User: The target is the bacterial ribonuclease VapC: MILDTNALSAFVDGDVAVGDILRRESRAALPVIVLGEFRYGIAMSRHRSDYEGWLERHLPAFDILTVTEDTAVVYAALRVALKKAAQPIPANDAWIAALALEHRLPVLSRDEHFDVVRGVRRRGW
The starting minibinder is: RLTRRERRALIRSIIAEARAMLARGPDRFNPRLYFGMLLVLALVLSRGDFPEDEPFTRAARRELRRLRRAGRRMARLAQ

Predicted structure:
């Protein structure tokens, strides 16, 4: 299971439904892109140091997914397909979708943008 | 990728930090980060490396239940 940014935020805040879903999965994976978005989102928070400390302590519990040359091939192909279908999605969602296709993992997200990507399975909560 | 030994160390570290957060009292208690940390503990314990009948796993799951209860009490005091 790949967490997108809204799933990671909910998990960090103790959302039991997210926790229950992830416990049933063989892997809990975080794209580097998601970590970047999460760290950006807390950058102006008065709680930034607490959230950064939380990440440092607990990040080892997750599989970190990096973007590689193989990811770029998948990304380009899915972006072309979405453009041809007139269903473009934000670039960061397309990178997360490319990782989901590459690793054959579902995406835990409240963002319905993933539903337009053929071959990607989204789990909501 | 963490080994089983490293995951056991992570479990112990989370339990220790949870106890420390409770000991600081209600004025310093952040319930979201506390319960988020307990979700990590539950997640690590749910992996196949930690069979439910193993003494370490049973003790850690008992402590997790205890920490959840204590955290709920502390969250009420912190409001």
């Amino acid at each position: 299971m790949i967490l997108d940014t809204n799933a990671l935020s909910a998990f960090v805040d103790g959302d039991v439904a997210v926790g229950d879903i992830l416990r049933r999965e063989s892997r809990a994976a975080l794209p580097v892109i998601v970590l970047g978005e999460f760290r950006y989102g807390i950058a102006m928070s008065r709680h930034r140091s607490d959230y950064e400390g939380w990440l440092e302590r607990h990040l080892p519990a997750f599989d970190i997914l990096t973007v590689t040359e193989d990811t770029a091939v998948v990304y380009a192909a899915l972006r072309v397909a979405l453009k041809k279908a007139a269903q473009p999605i934000p670039a960061n969602d397309a990178w997360i979708a490319a990782l989901a296709l590459e690793h054959r993992l579902p995406v835990l997200s409240r963002d319905e943008h993933f539903d337009v990507v053929r071959g990607v399975r989204r789990r909501g909560w | 990728r963490l080994t089983r030994r490293e995951r056991r160390a992570l479990i112990r570290s989370i339990i220790a930090e949870a106890r420390a957060m409770l000991a600081r009292g209600p004025d310093r208690f952040n319930p979201r980060l506390y319960f988020g940390m307990l979700l990590v503990l539950a997640l690590v314990l749910s992996r196949g490396d930690f069979p439910e009948d193993e003494p370490f796993t049973r003790a850690a799951r008992r402590e997790l239940r205890r920490l959840r209860r204590a955290g709920r009490r502390m969250a009420r005091l912190a409001q």

Expert: All structures and outcomes here come from computer prediction, with nothing measured in a lab.

User: What does E17D, in the binder's first helix, do?

Expert: Computed binding goes down sharply. Glu17 rests against the target's Arg57, and Asp keeps that contact and even forms a salt bridge there, so the contacts don't explain the loss. Perhaps the shorter side chain, which is also less suited to a helix, reaches its partner at some cost. The starting design remains the template.

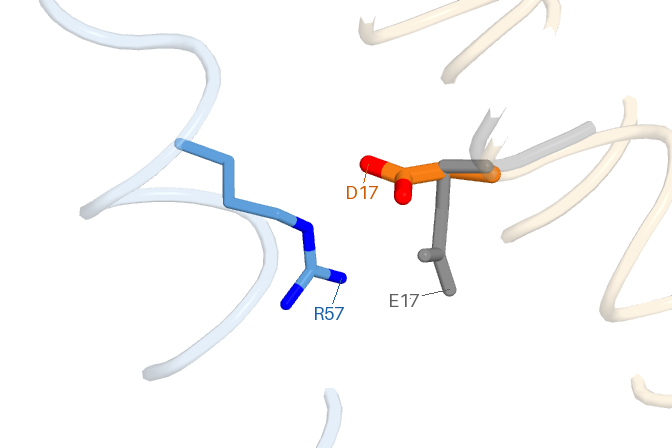
E17D beside the target's Arg57, with the old side chain gray, the new one orange and target residues blue, as in every close-up. In every panel, a dashed line is a polar contact in that particular model; the discussion ignores those that don't recur across predictions.

User: How about L33G, in the second helix?

Expert: Predicted binding goes far down. Leu33 nestles against the target's Asp50, Tyr51 and Trp54, and with Gly the binder can't be placed reliably. Removing the side chain probably leaves that largely aromatic patch uncovered and may loosen the helix.

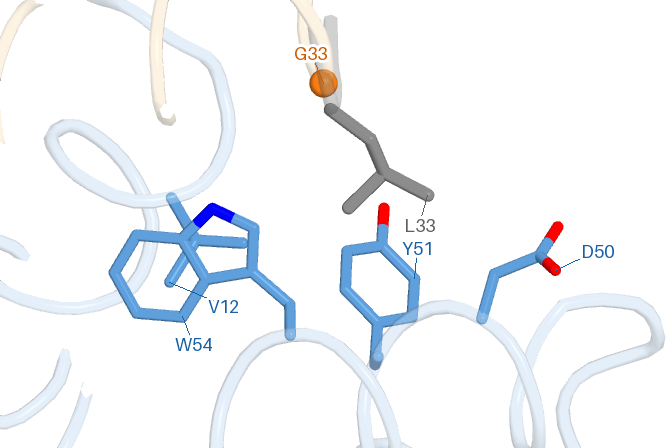
L33G with the target's Val12, Asp50, Tyr51 and Trp54.

User: And R32M, next door?

Expert: It sends computed binding steeply down. Arg32 lies against the target's Asp13, while the Met variant has no dependable binding position. Met is long and flexible but neutral, so the positive charge beside that acidic residue may be what is missed.

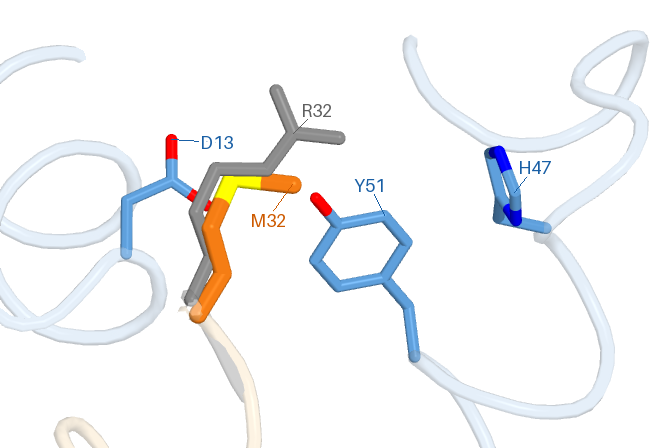
R32M near the target's Asp13, His47 and Tyr51.

User: What if the mutation is R32L?

Expert: Again, predicted binding goes down a long way. How the binder sits is uncertain once Leu replaces the Arg that touched the target's Asp13. With both hydrophobic replacements failing, this spot seems to need Arg's charge or hydrogen-bonding tip.

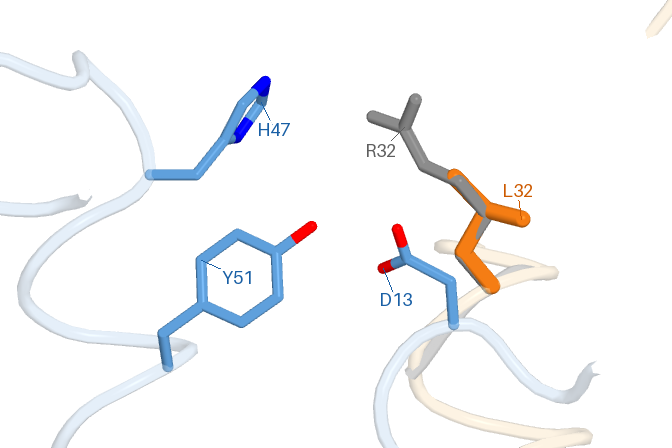
R32L overlaid on the template's pose, with the target's Asp13, His47 and Tyr51.

User: Further along that helix, what comes of V40T?

Expert: Modelled binding goes down heavily. Val40 fits against the target's Phe11, Trp54 and His58. Thr still touches Phe11 and hydrogen-bonds to His58, but loses Trp54. The two side chains are nearly the same shape, which suggests that a hydroxyl is a poor substitute for a methyl among these rings.

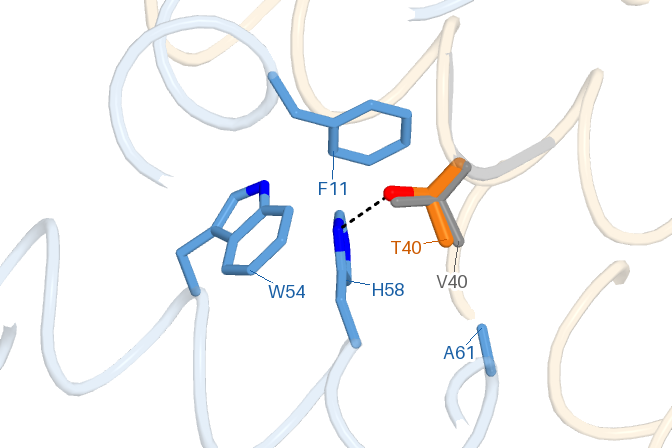
V40T among the target's Phe11, Trp54, His58 and Ala61.

User: What about R47Q, in the loop after the second helix?

Expert: Computed binding goes up, and this variant becomes the template. Arg47 donates a hydrogen bond to the backbone of the target's Glu25, whereas Gln only grazes the target's Ala61. Those contacts don't account for the gain. One possibility is that it helps to remove a positive charge near the target's Arg27.

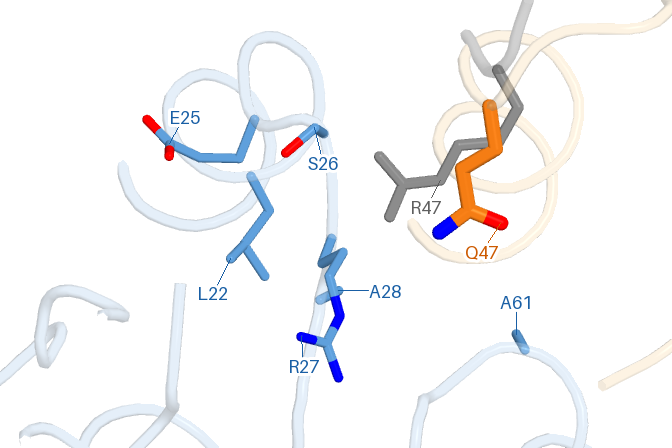
R47Q with the target's Leu22, Glu25, Ser26, Arg27, Ala28 and Ala61.

User: With Gln47 in place, how does V40M fare?

Expert: Predicted binding goes well down. Met keeps Val's contacts with the target's Phe11 and His58 but trades Trp54 for Phe62. Elsewhere the interface shifts: the binder's Leu10, Asn30 and Leu43 gain contacts, while its Met37 leaves the target's His58 and its Leu39 leaves the target's Gly19. The longer side chain probably disturbs a close fit, and like Thr it gives up Trp54.

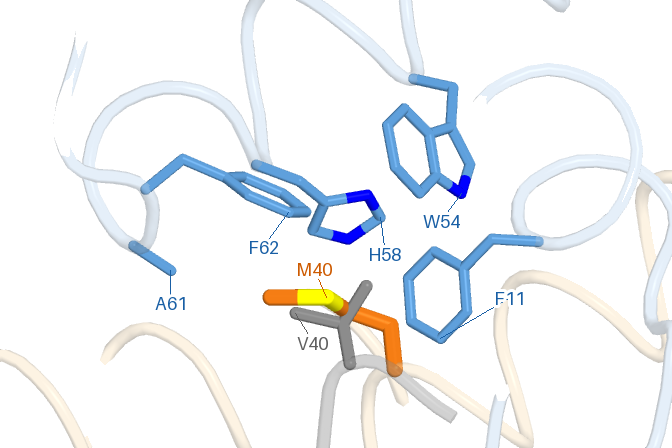
V40M among the target's Phe11, Trp54, His58, Ala61 and Phe62.

User: What happens with S13P, in the first helix?

Expert: Computed binding goes down by a wide margin. Ser13 only brushes the target's Arg57, and Pro makes no lasting contact. The binder's Arg1 and Leu10 pick up contacts, and its Leu39 loses the target's Asp15. The likely trouble is the backbone, since Pro lacks the amide hydrogen a helix needs and tends to kink it.

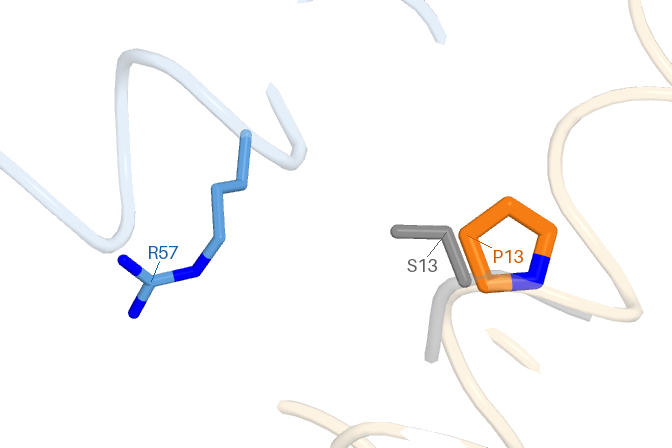
S13P beside the target's Arg57.

User: And V40K?

Expert: Down goes predicted binding, by a lot. Val's fit against the target's Phe11, Trp54 and His58 gives way to an uncertain placement of the whole binder. Lys would bring both length and charge into that aromatic cluster. Together with Thr and Met, it suggests the site wants something compact and nonpolar.

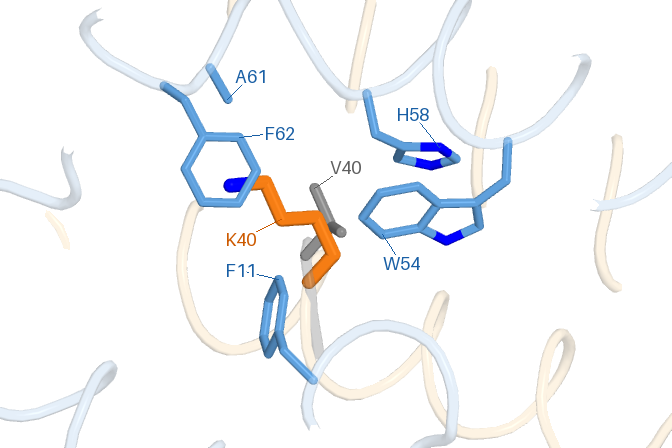
V40K with the target's Phe11, Trp54, His58, Ala61 and Phe62.

User: What does L33F give?

Expert: Modelled binding goes down drastically. In the template, Leu33 contacts the target's Asp50, Tyr51 and Trp54, and its backbone hydrogen-bonds to Trp54. With Phe, no convincing complex emerges. The rigid ring may not fit, and since Gly fails too, the site appears to need about the size and shape of Leu.

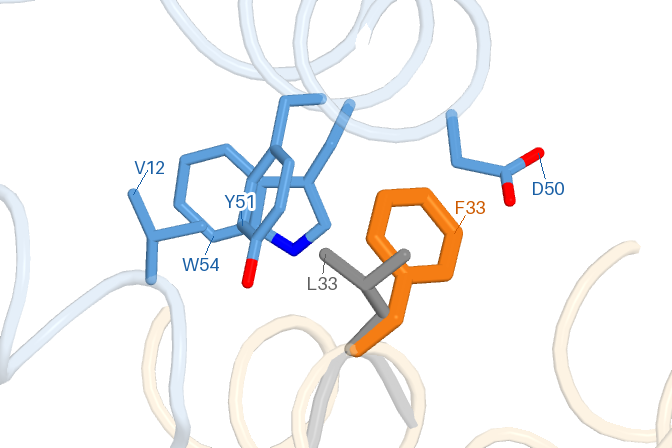
L33F overlaid on the template's pose, with the target's Val12, Asp50, Tyr51 and Trp54.

User: One helical turn on, how does M37R do?

Expert: Computed binding goes a long way down. Met37 leans on the target's His58, but the Arg variant finds no reliable position. A bulky charged group may be hard to accommodate here, especially with the target's Arg57 close by.

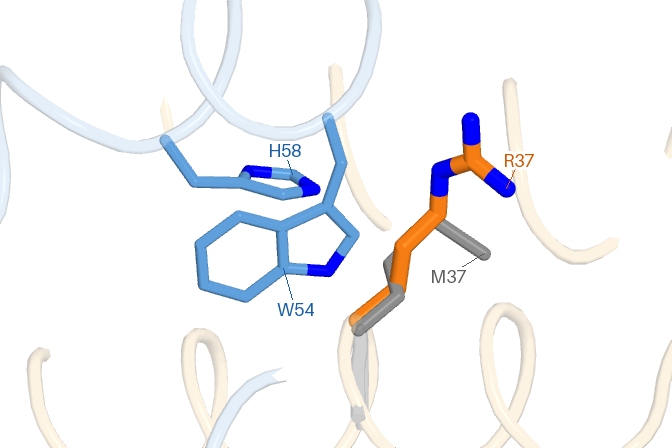
M37R near the target's Trp54 and His58.

User: What about R32K and A42Y together?

Expert: The pair takes predicted binding sharply down. Lys32 touches the target's Asp13, as Arg did. Ala42 hardly reaches the target's Arg23, while Tyr lies against Gly19 and Arg23 and hydrogen-bonds to Asp20 and Arg23. Added contacts are evidently no guarantee. Lys may be an inadequate stand-in for Arg, or Tyr may crowd the interface, but this trial can't separate the two.

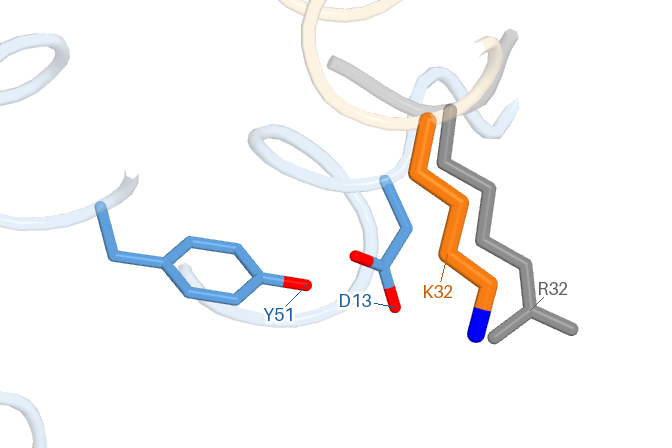
R32K with the target's Asp13 and Tyr51.

User: How does M37E turn out?

Expert: Computed binding goes down, though less steeply than with Arg. Met rests on the target's His58; Glu touches Trp54 and His58, hydrogen-bonds to His58 and forms a salt bridge with Arg57. The binder's Leu2 and Leu10 also gain contacts. However, its Leu39 loses the target's Phe11, Asp15 and Gly19, and its Glu17 comes near the like-charged target Asp50. The new polar bonds seem to cost better packing elsewhere, and neither charge helps at position 37.

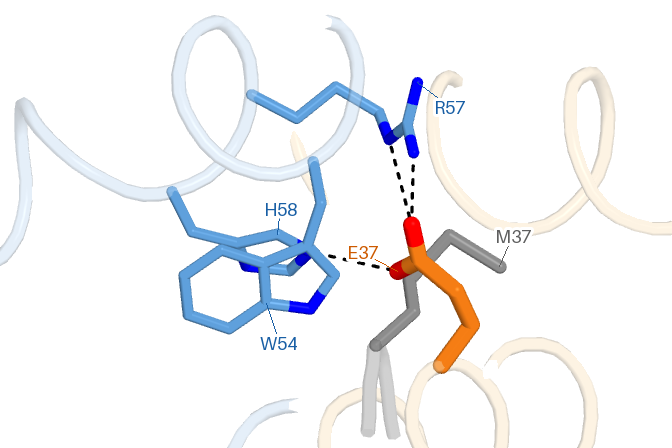
M37E with the target's Trp54, Arg57 and His58.

User: What is the effect of F35S, also in the second helix?

Expert: Predicted binding goes up, so Ser35 joins Gln47 in the template. Phe and Ser both merely skim the target's Gly14, leaving the gain unexplained by contacts. A large hydrophobic ring with little to pack against may simply be a burden at the edge of the interface.

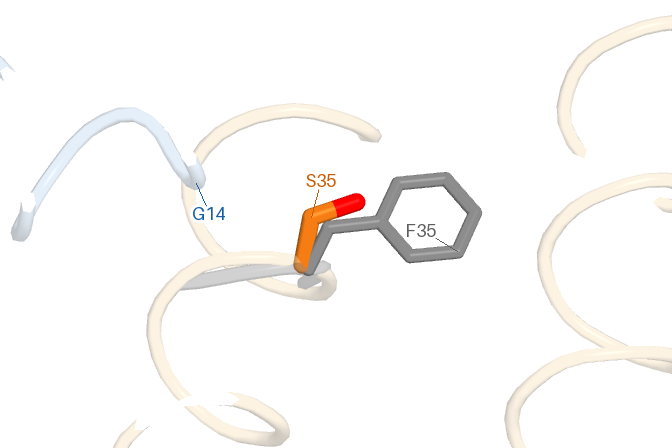
F35S beside the target's Gly14.

User: And L2F, in the binder's N-terminal loop?

Expert: Modelled binding goes down markedly. Leu2 sits on the target's Pro60, and Phe touches Leu59 as well. The binder's Arg7 gains a salt bridge with the target's Asp63, and its Leu10 reaches the target's His58 and Pro60. These additions don't explain the drop, though they hint that the ring shifts how this end of the binder sits.

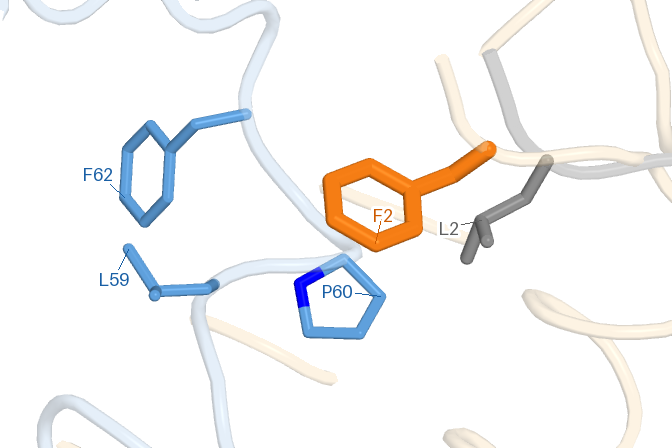
L2F with the target's Leu59, Pro60 and Phe62.

User: What do E17M and R32Q do in combination?

Expert: They bring computed binding far down. In this template, Glu17 has a salt bridge with the target's Arg57, and Arg32 lies against the target's Asp13. With both charges gone, the binder's placement is doubtful. Either mutation could be responsible, although the loss fits the earlier results with neutral residues at position 32.

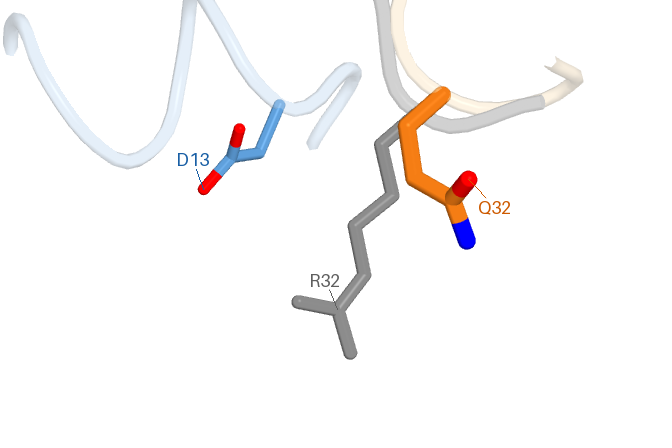
R32Q beside the target's Asp13.

User: How about R1K?

Expert: Predicted binding stays about level, and the template keeps Arg. Arg1 forms a salt bridge with the target's Asp63 but also sits near the like-charged target Arg27, while Lys makes no consistent contact. Losing an attraction and a repulsion may cancel out, or this terminal residue may matter little.

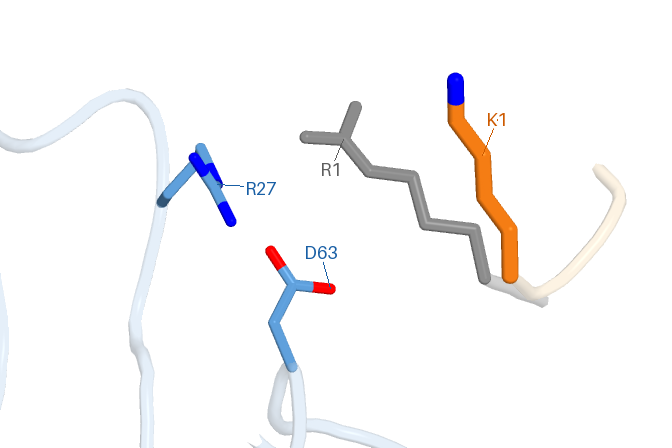
R1K with the target's Arg27 and Asp63.

User: What happens when L33F is paired with L39G?

Expert: Computed binding goes down severely. Leu33 normally meets the target's Asp50, Tyr51 and Trp54, and Leu39 covers the target's Phe11, Gly14, Asp15 and Gly19. The double mutant has no trustworthy pose. L33F was already very damaging alone in an earlier template, so the cost of removing Leu39's side chain remains unknown.

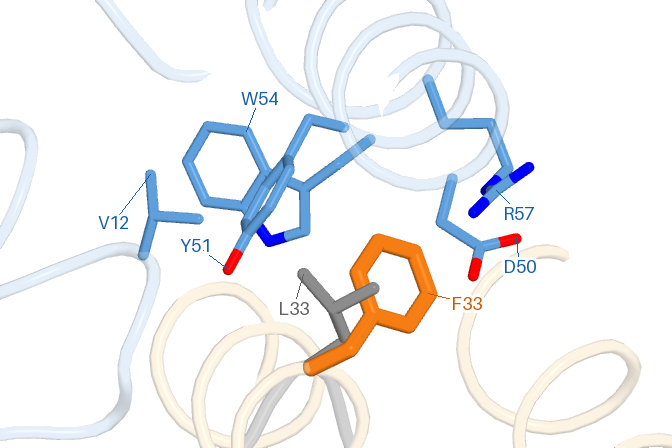
L33F with the target's Val12, Asp50, Tyr51, Trp54 and Arg57.

User: And M21R with M37A?

Expert: Predicted binding goes up, and both mutations enter the template. Met21, in the first helix, has no stable contact, whereas Arg forms a salt bridge with the target's Asp50. Met37 rests on the target's His58, while Ala only lightly touches Trp54 and His58. The binder's Leu10 also gains the target's Pro60, and its Arg1 is no longer close to the target's Arg27. The new charge pair may help, as may a small neutral residue where Arg and Glu did harm, but neither mutation is tested alone.

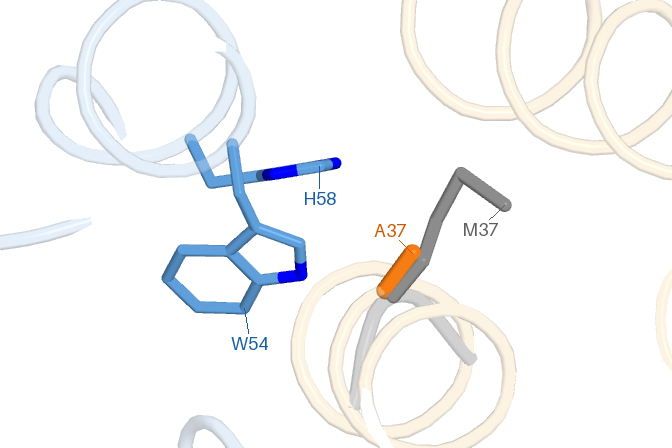
M37A near the target's Trp54 and His58.

User: Which design is best overall?

Expert: The one carrying M21R, F35S, M37A and R47Q. Its computed binding is far above that of the starting design, and its interface is predicted with confidence.

Its sequence is: RLTRRERRALIRSIIAEARARLARGPDRFNPRLYSGALLVLALVLSQGDFPEDEPFTRAARRELRRLRRAGRRMARLAQ

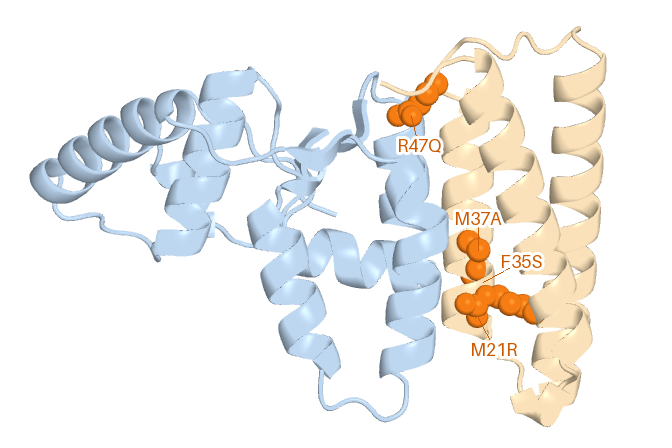
The whole final complex, with the target pale blue, the binder pale orange and the side chains that differ from the start as orange spheres.

User: So what does this target want from a binder?

Expert: The predictions favor closely fitted aliphatic side chains along the binder's second helix. Position 33 wants Leu against the target's Asp50, Tyr51 and Trp54, and position 40 wants compact, nonpolar Val against the target's Phe11, Trp54 and His58. The binder's Leu39, Leu43 and Val44 extend this surface, and its Leu10 and Ile14 cover the target's His58, Pro60 and Ala61, though none of these is tested alone. At position 2, Leu is preferred to Phe on the target's Pro60.

Around that core, the predictions favor complementary charges: the binder's Arg32 by the target's Asp13, and its Glu17, rather than Asp, by the target's Arg57. The best design also pairs its Arg21 and Arg24 with the target's Asp50. Small or neutral polar residues suit the lightly contacting positions, with Ser at 35, Gln at 47 and, alongside Arg21, Ala at 37.

The predictions argue against Gly or Phe at 33, longer or polar residues at 40, hydrophobic replacements at 32, either charge at 37, and Pro at 13 in the first helix. An extra hydrogen bond or salt bridge is not enough by itself, and several variants that gain one lose computed binding.